# Substitutions in a nanobody against an amidotransferase domain

The nanobody covers a mostly helical surface of its target, an Asn/Gln amidotransferase domain-containing protein from Candidatus Roizmanbacteria. Polar and charged side chains surround exposed phenylalanines there. Every structure described here, and every rise or fall in binding, is a computational estimate rather than a measurement.

Target sequence: MIHKKIKTVLFKDSPDKIIIEYKKATVVDDVSDEELIPIINKILKTNPAAVADYKSGKKQVMNFLVGQVLREVKKKIEFKRLKALIISMFS

Starting nanobody: QVQLQESGGGLVQAGGSLRLSCAASGHTSDIAVMGWFRQAPGKEREFVGAINWSGGSTSYADSVKDRFTISRDNAKNTVYLEMNNLKPEDTAVYYCAALFEDGDGVSDPRYYVYWGQGTQVTVSS

Computed backbone of the complex, before any changes:
């Protein structure tokens, strides 16, 4: 559900600049990192072979891990955001 | 986020041809591979083929090899599935999908992050 009405709207004095700032807020969606972290923990715990494969250098496994999180959350979240959060949780 | 939308499906007679399109929007520069999958009623989703976003190299399932061609229009962020010599067995909903880290697994639907809604292809005998 797009909530244009609540968002600090498209800030386009220059269309491109406002869209970039607004897309960042829109892409963050309704889901906070605090809500995502328990879901990511569950996915990592139930897929230990995938985690090991990623740590051994099989970078394509991130596709699978992000996909599992997205299926659980059922919201549109940017791939790079989820990747960064997942990586931060390995340490 | 990437949004994918398929088009070009329809009804075609056996032996005919059809071209499907997959329009990508959003952060498309991060895509590594675009894949085509299909699902017939009561069957599992099946890999059809894939194209690397930057290099254009392609791969195909054995069942469609030499009949189907995947290509990309860089200017439109659109991938095509050209289907020739269609058979009733090709009847399915066709989906495009995107993955973001290249490597093994391009035929595994679990490695695709974003999916289109699908377009129906029906091949009558």
């Amino acid at each position: 559900m797009i909530h244009k009405k609540i968002k600090t709207v498209l800030f386009k004095d220059s269309p491109d600049k406002i869209i970039i700032e607004y897309k960042k807020a829109t892409v963050v969606d309704d889901v906070s990192d605090e809500e995502l972290i328990p879901i990511i923990n569950k996915i990592l715990k139930t897929n230990p072979a995938a985690v090991a494969d990623y740590k051994s250098g099989k970078k394509q496994v991130m596709n699978f891990l992000v996909g599992q999180v997205l299926r659980e959350v059922k919201k549109k979240i940017e791939f790079k955001r989820l990747k960064a959060l997942i990586i931060s949780m390995f340490s | 986020q990437v949004q994918l939308q398929e088009s070009g499906g329809g009804l075609v007679q056996a032996g005919g041809s059809l071209r499907l399109s997959c329009a990508a929007s959003g952060h498309t520069s991060d895509i590594a591979v675009m894949g085509w999958f299909r699902q017939a009623p009561g069957k599992e989703r099946e890999f059809v083929g894939a194209i690397n976003w930057s290099g254009g190299s392609t791969s195909y399932a054995d069942s469609v090899k030499d009949r189907f061609t995947i290509s990309r229009d860089n200017a439109k962020n659109t991938v095509y599935l050209e289907m020739n010599n269609l058979k009733p067995e090709d009847t399915a909903v066709y989906y495009c999908a995107a993955l973001f880290e290249d490597g093994d697994g391009v035929s595994d639907p679990r490695y695709y992050v974003y999916w289109g809604q699908g377009t129906q292809v029906t091949v009558s005998s």

Residues are numbered sequentially along each chain, without an antibody numbering scheme. All substitutions are in the nanobody, and each variant is built on and compared with the best design so far.

At the start, the nanobody's CDR3 loop lies against the target's Gln60, Asn63, Phe64 and Phe79. Its Glu101 forms a salt bridge with target Lys83, and Asp30 in CDR1 forms another with target Lys80.

1. Is p.Gly103Tyr/p.Tyr111Met predicted to be favourable for binding? No, it is strongly unfavourable. In CDR3, Gly103 only grazes target Gln60, while Tyr111 rests against the target's Gln60, Asn63 and Phe64. The variant yields no reliable bound structure. Methionine may be a poor stand-in for a flat ring, or the loop may need glycine's flexibility.

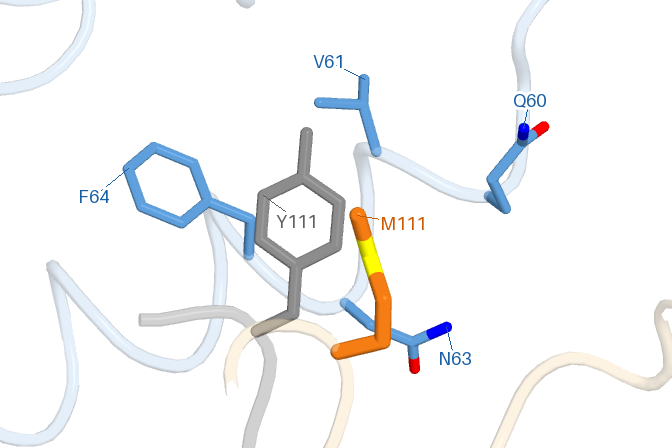
Position 111 in p.Tyr111Met, with the old side chain in gray, the new one in orange and target Gln60, Val61, Asn63 and Phe64 in blue. These views use one predicted model apiece and draw its polar contacts as dashes; the description keeps to bonds found in a majority of the models.

2. Is p.Phe100Thr/p.Tyr111Trp likely to strengthen binding? No, it probably weakens it greatly. Phe100 in CDR3 lies against target Phe79 and hydrogen-bonds through its backbone to target Asn63. No dependable complex emerges for the variant. Threonine offers less hydrophobic surface, and tryptophan may be too bulky for the place Tyr111 occupies.

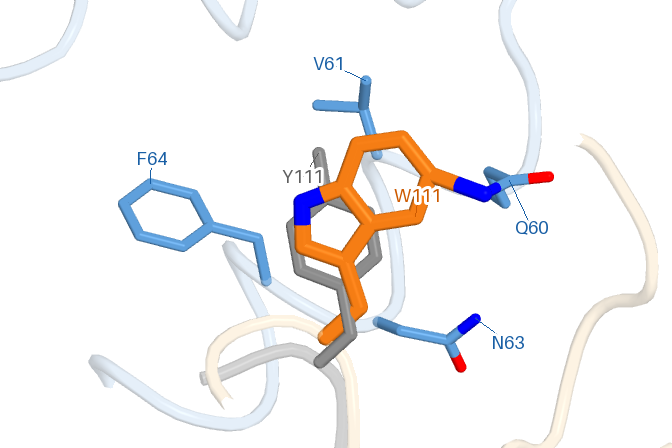
The p.Tyr111Trp substitution beside target Gln60, Val61, Asn63 and Phe64.

3. Would p.Asp30Tyr/p.Tyr111Asp/p.Val113Pro be preferred over the best design so far? No, the starting design is predicted to bind far better. The variant, whose position on the target is uncertain, gives up the charge that pairs with target Lys80 and the ring beside target Phe64. Proline may also distort CDR3 where Val113 meets the target's Asn63 and Phe79.

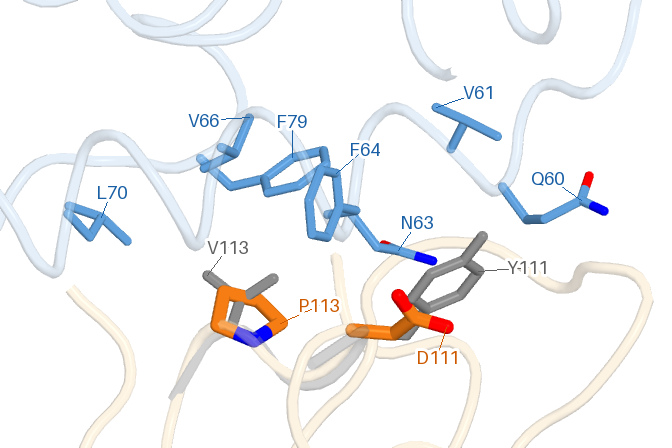
The p.Tyr111Asp/p.Val113Pro substitutions, overlaid on the earlier pose, near target Asn63, Phe64 and Phe79.

4. Would you expect p.Ser57Thr/p.Arg110Lys to help the nanobody engage the target? Yes, it should help. Position 57 in CDR2 has no lasting target contact either way, and Lys110 in CDR3 lies against target Phe64 as arginine does. Elsewhere, Asp104 gains a backbone hydrogen bond to target Gln60, Tyr111 reaches target Val61, and Glu101 leaves target Lys59 and Gln60 to pack against Lys83. Tyr114 loses its bond to the backbone of target Phe79. The slimmer lysine may let the loop settle differently, though its effect is not isolated. Both substitutions are carried forward.

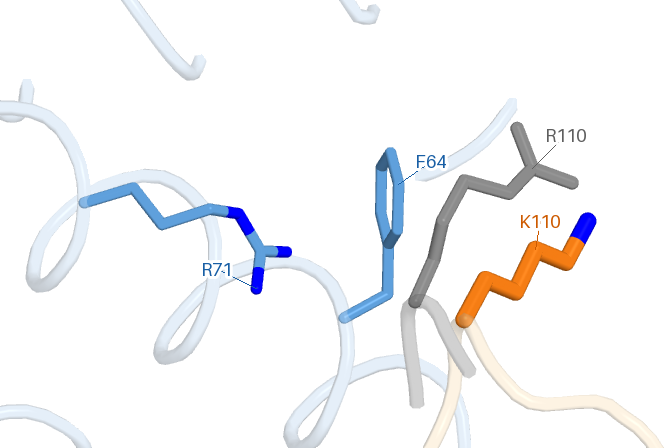
The p.Arg110Lys substitution with target Phe64 and Arg71.

5. What is the binding verdict on p.Val33Thr/p.Leu99Ser/p.Phe100Leu? Favourable, with stronger predicted binding. Position 33 in CDR1 stays clear of the target, and position 99 in CDR3 just brushes target Asn63 before and after. Leu100 keeps the backbone bond to Asn63 and the contact with target Phe79.

The nanobody shifts, however. Asp30 moves from target Lys80 to Phe79, and Tyr111 gains a backbone hydrogen bond to Asn63. Glu101 no longer packs against Asn63, nor Val113 against Phe79. Smaller side chains at 99 and 100 may permit this new seating. All three substitutions are kept.

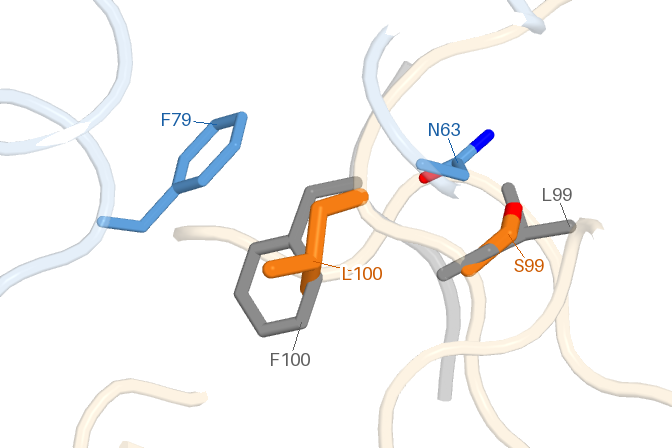
The p.Leu99Ser/p.Phe100Leu substitutions beside target Asn63 and Phe79.

6. Is p.Lys110Tyr/p.Val113Ala a predicted gain, a loss or neutral for binding? A large loss. Lys110 covers target Phe64 and Val113 touches target Asn63, but the variant cannot be placed with confidence. A rigid ring may fit less well than lysine's flexible chain, and alanine may be too short to replace valine.

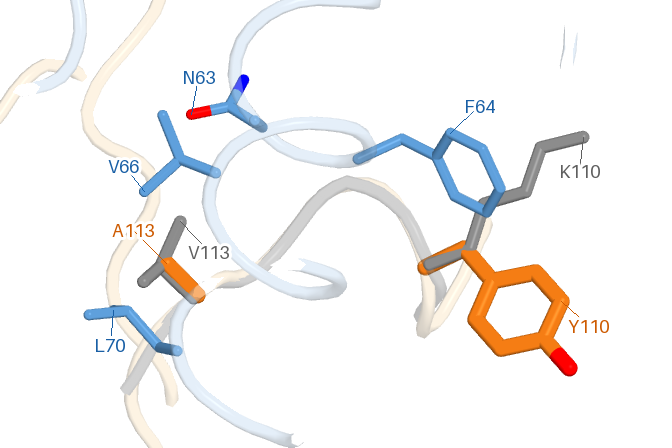
The p.Lys110Tyr/p.Val113Ala substitutions, overlaid on the earlier pose, near target Asn63, Phe64, Val66 and Leu70.

7. Is p.Ser99Arg/p.Tyr111Gln a favourable change for binding? No, it is predicted to be very unfavourable. Arg99 only skims the target's Gln60 and Asn63. Gln111 still meets Gln60 but loses tyrosine's contacts with target Val61 and Phe64, along with the backbone bond to Asn63. Asp104 also loses its bond to Gln60, while framework Gln1 gains one to the backbone of target Lys75. This suggests that the ring both covers hydrophobic surface and holds the loop in place.

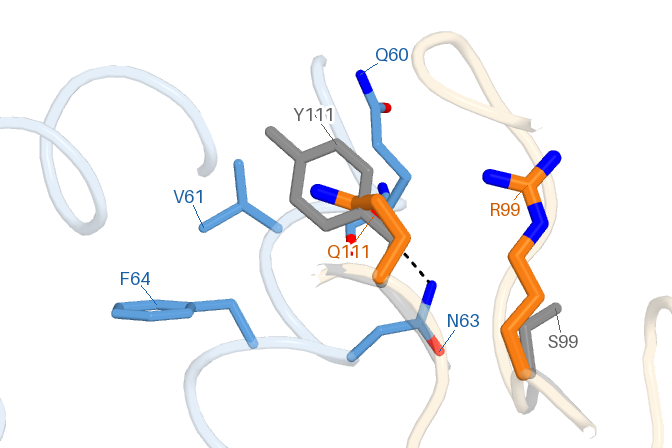
The p.Ser99Arg/p.Tyr111Gln substitutions with target Gln60, Val61, Asn63 and Phe64.

8. Is p.Leu100Asp/p.Asp102Glu/p.Lys110Asp likely to tighten binding? No, it probably makes it much weaker. Asp102 in CDR3 hardly reaches the target's Lys59 and Gln60, whereas Leu100 and Lys110 lie against target Phe79 and Phe64. No trustworthy complex results, plausibly because short, charged aspartates are poor partners for those rings.

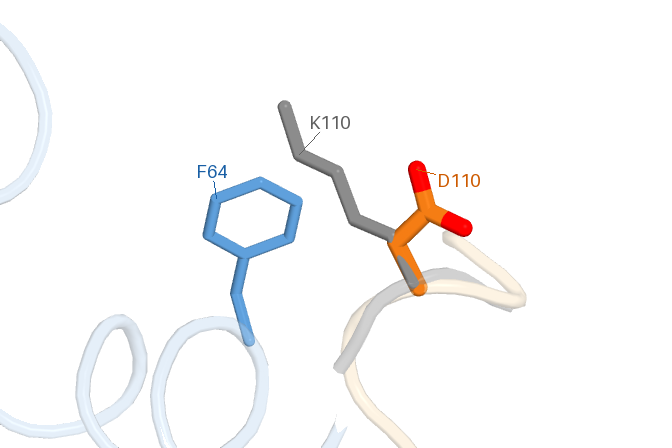
The p.Lys110Asp substitution, overlaid on the earlier pose, beside target Phe64.

9. Would p.Leu100Phe/p.Tyr114Leu be preferred for engaging the target? No, the best design so far is predicted to bind better. Phe100 keeps leucine's contacts with target Asn63 and Phe79, but Asp30 leaves Phe79 and resumes its salt bridge with target Lys80. At the end of CDR3, Tyr114 by now rests on target Leu70, a contact that Leu114 does not hold. Either substitution could account for the decline.

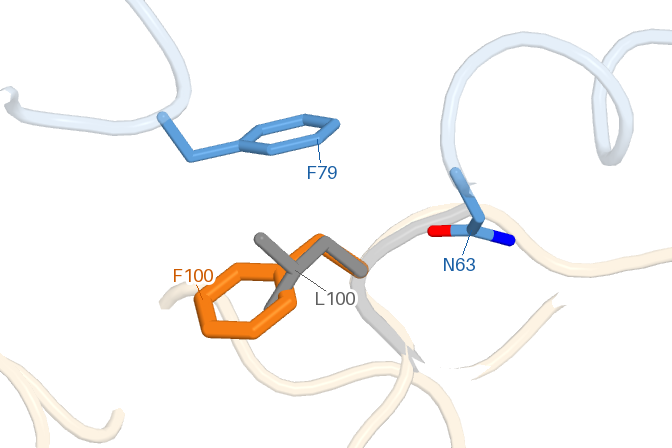
The p.Leu100Phe substitution beside target Asn63 and Phe79.

10. Would you expect p.Ser99Leu/p.Lys110Arg/p.Val113Gln to aid engagement? No, it should hinder it severely. Ser99 and Val113 sit by target Asn63, and Lys110 by target Phe64. All three grow larger, and the modelling finds no convincing pose. Leu99 and Arg110 are both tolerated in the starting design, so either they suit the reseated loop less well or Gln113 is the obstacle.

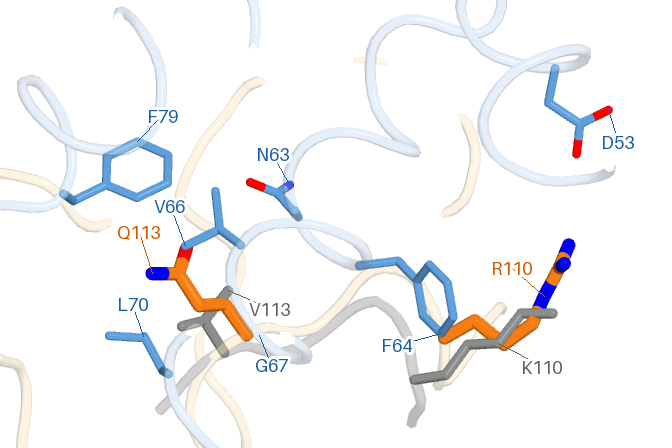
The p.Lys110Arg/p.Val113Gln substitutions near target Asn63, Phe64, Val66, Leu70 and Phe79.

11. What is the verdict on p.His27Tyr/p.Leu100Ile/p.Tyr111Gly? Unfavourable, with far weaker predicted binding. His27 in CDR1 is only marginally in touch with target Glu78, and isoleucine changes the branching of the side chain facing target Phe79. Glycine removes the entire ring that spans target Gln60, Val61 and Phe64, which seems the likeliest reason that no reliable complex appears.

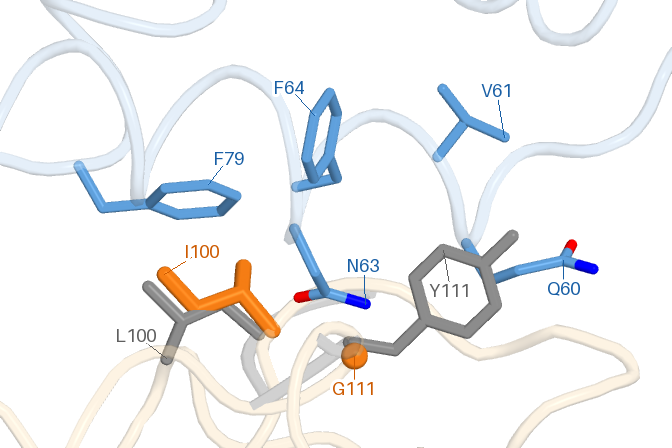
The p.Leu100Ile/p.Tyr111Gly substitutions, overlaid on the earlier pose, near target Gln60, Val61, Asn63, Phe64 and Phe79.

12. Does p.Leu100Phe/p.Asp102Glu count as a predicted gain, a loss or neutral? A loss. Phe100 retains the contacts with target Asn63 and Phe79, and Glu102 grazes target Lys59 and Gln60 as aspartate does. The pose moves: Val113 regains Phe79, and Asp30 again trades Phe79 for the salt bridge with target Lys80. The resemblance to variant 9 suggests that phenylalanine at 100 encourages a less favourable seating, despite the extra ion pair.

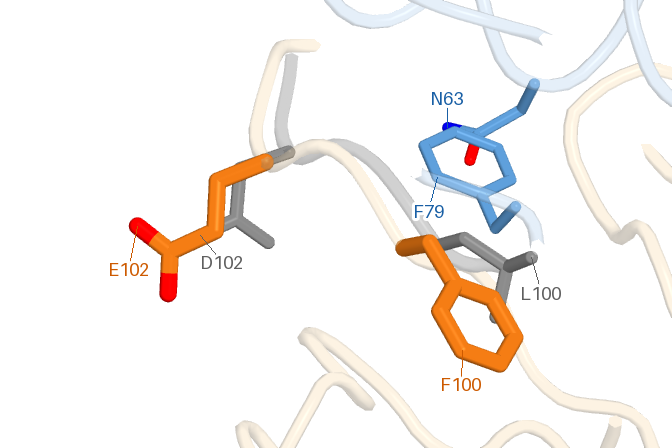
The p.Leu100Phe/p.Asp102Glu substitutions, with target Asn63 and Phe79.

13. Is p.Glu101Ser/p.Asp104Leu predicted to favour binding? No, it is highly unfavourable. Glu101 lies against the target's Met62, Phe79 and Lys83, pairs with the charge of Lys83 and bonds through its backbone to Asn63. Asp104 makes its backbone bond to target Gln60. The variant has no well-defined pose. Serine cannot form the salt bridge, and leucine may alter the loop's shape.

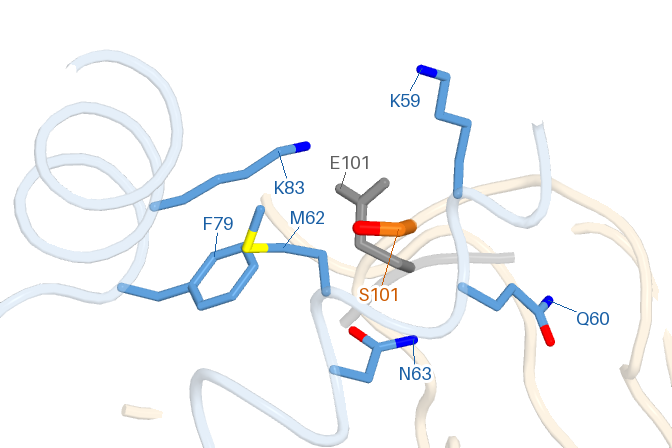
The p.Glu101Ser substitution among target Lys59, Met62, Asn63, Phe79 and Lys83.

14. Is p.Gly103Asp/p.Asp104Leu/p.Lys110Phe likely to strengthen binding? No, it is expected to weaken it sharply. Gly103 and Asp104 border target Gln60, and Lys110 meets target Phe64. A phenylalanine might in principle stack on Phe64, but no credible complex emerges. Replacing the glycine and aspartate could reshape the loop enough to mask any such benefit.

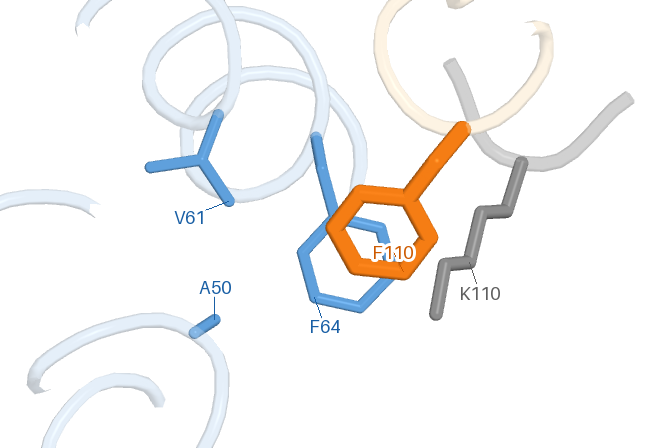
The p.Lys110Phe substitution near target Ala50, Val61 and Phe64.

15. Would p.Asp30Trp/p.Leu100Lys/p.Lys110Glu outdo the best design so far? No, its predicted binding is far poorer. Asp30 and Leu100 both touch target Phe79, and the variant brings bulk and a positive charge to that spot. It also reverses the charge beside target Phe64. With the pose unresolved, any of these could be responsible.

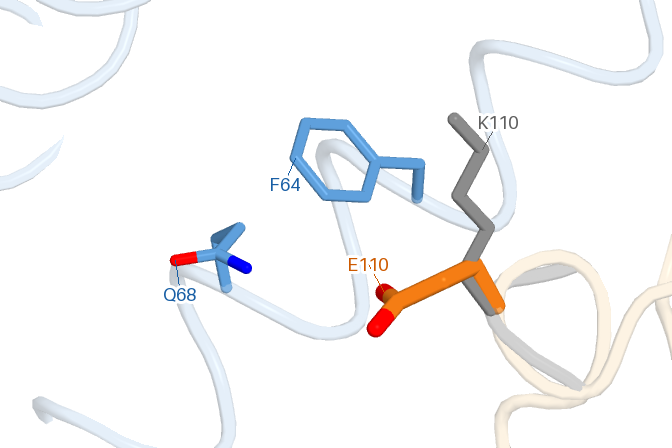
The p.Lys110Glu substitution, overlaid on the earlier pose, near target Phe64 and Gln68.

16. Would you expect p.Leu100Ser/p.Glu101Arg to help? No, it should greatly hinder engagement. Serine gives up leucine's hydrophobic cover of target Phe79, and arginine puts a positive charge where glutamate pairs with target Lys83. Lost packing and charge repulsion are both plausible reasons why no dependable pose is found.

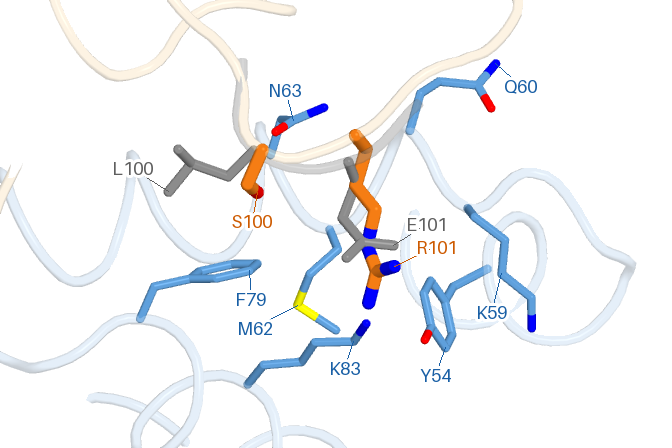
The p.Leu100Ser/p.Glu101Arg substitutions, overlaid on the earlier pose, near target Lys59, Met62, Asn63, Phe79 and Lys83.

17. What is the binding verdict on p.Trp53Arg/p.Asp102Glu? Favourable, as binding is predicted to strengthen. Neither residue at position 53 in CDR2 holds a target contact, and position 102 still only brushes target Lys59 and Gln60. The contacts do not explain the gain. It does suggest that Glu102 is not the main liability in variants 8 and 12. Both substitutions are carried forward.

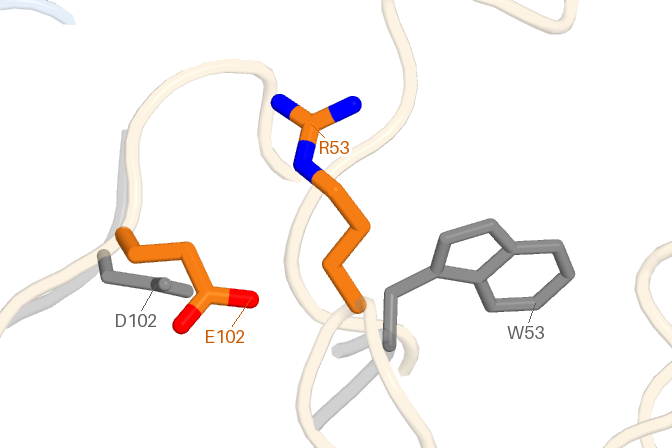
The p.Trp53Arg/p.Asp102Glu substitutions, with no target residue near enough to draw.

18. Is p.Arg53Trp/p.Ser99Leu/p.Lys110Arg a predicted gain, a loss or neutral? A large loss. Position 53 stays away from the target. Leu99 presses on target Asn63, which serine only grazes, while Arg110 nearly loses target Phe64. Tyr111 gives up target Val61 and its backbone bond to Asn63, and Asp104 loses its bond to target Gln60. Larger side chains at 99 and 110 may unseat the loop, though neither is tested alone.

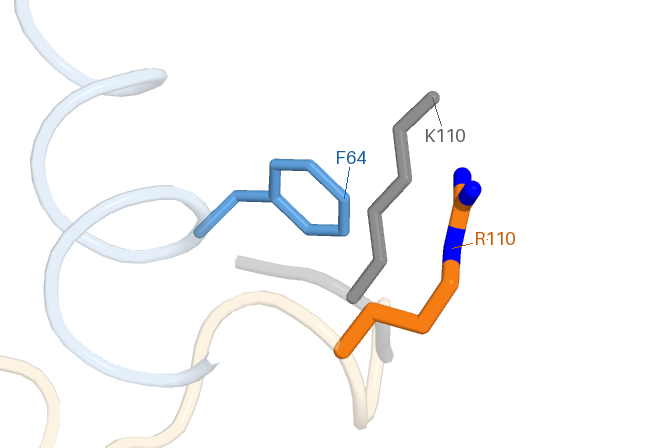
The p.Lys110Arg substitution beside target Phe64.

The best design overall is variant 17, which is predicted to bind far better than the start. It carries p.Val33Thr/p.Trp53Arg/p.Ser57Thr/p.Leu99Ser/p.Phe100Leu/p.Asp102Glu/p.Arg110Lys, and its interface is modelled with confidence.

Final nanobody: QVQLQESGGGLVQAGGSLRLSCAASGHTSDIATMGWFRQAPGKEREFVGAINRSGGTTSYADSVKDRFTISRDNAKNTVYLEMNNLKPEDTAVYYCAASLEEGDGVSDPKYYVYWGQGTQVTVSS

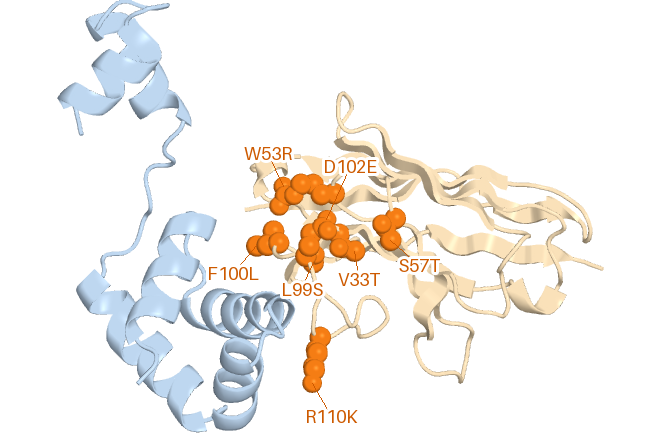
The whole final complex, with the target in pale blue, the nanobody in pale orange and side chains that differ from the start as orange spheres.

What does this target want from a binder? The predictions favour a CDR3 whose backbone hydrogen-bonds to target Asn63 from positions 100, 101 and 111, and to target Gln60 from Asp104. Among side chains, they favour tyrosine at 111 across target Gln60, Val61 and Phe64, lysine at 110 against Phe64, and leucine at 100 against target Phe79. Glutamate at 101 supplies the partner for target Lys83, and a small serine at 99 and a compact valine at 113 suit the space by Asn63. At the edges, Asp30 touches Phe79 and Gln1 meets the target's loop at Lys75 and Lys76.

The predictions discourage replacing Tyr111, removing the acids at 101 and 104, enlarging 99, placing polar or charged residues at 100, and putting acidic or aromatic ones at 110. Every variant combines substitutions, so these preferences are inferred from recurring patterns rather than established one position at a time.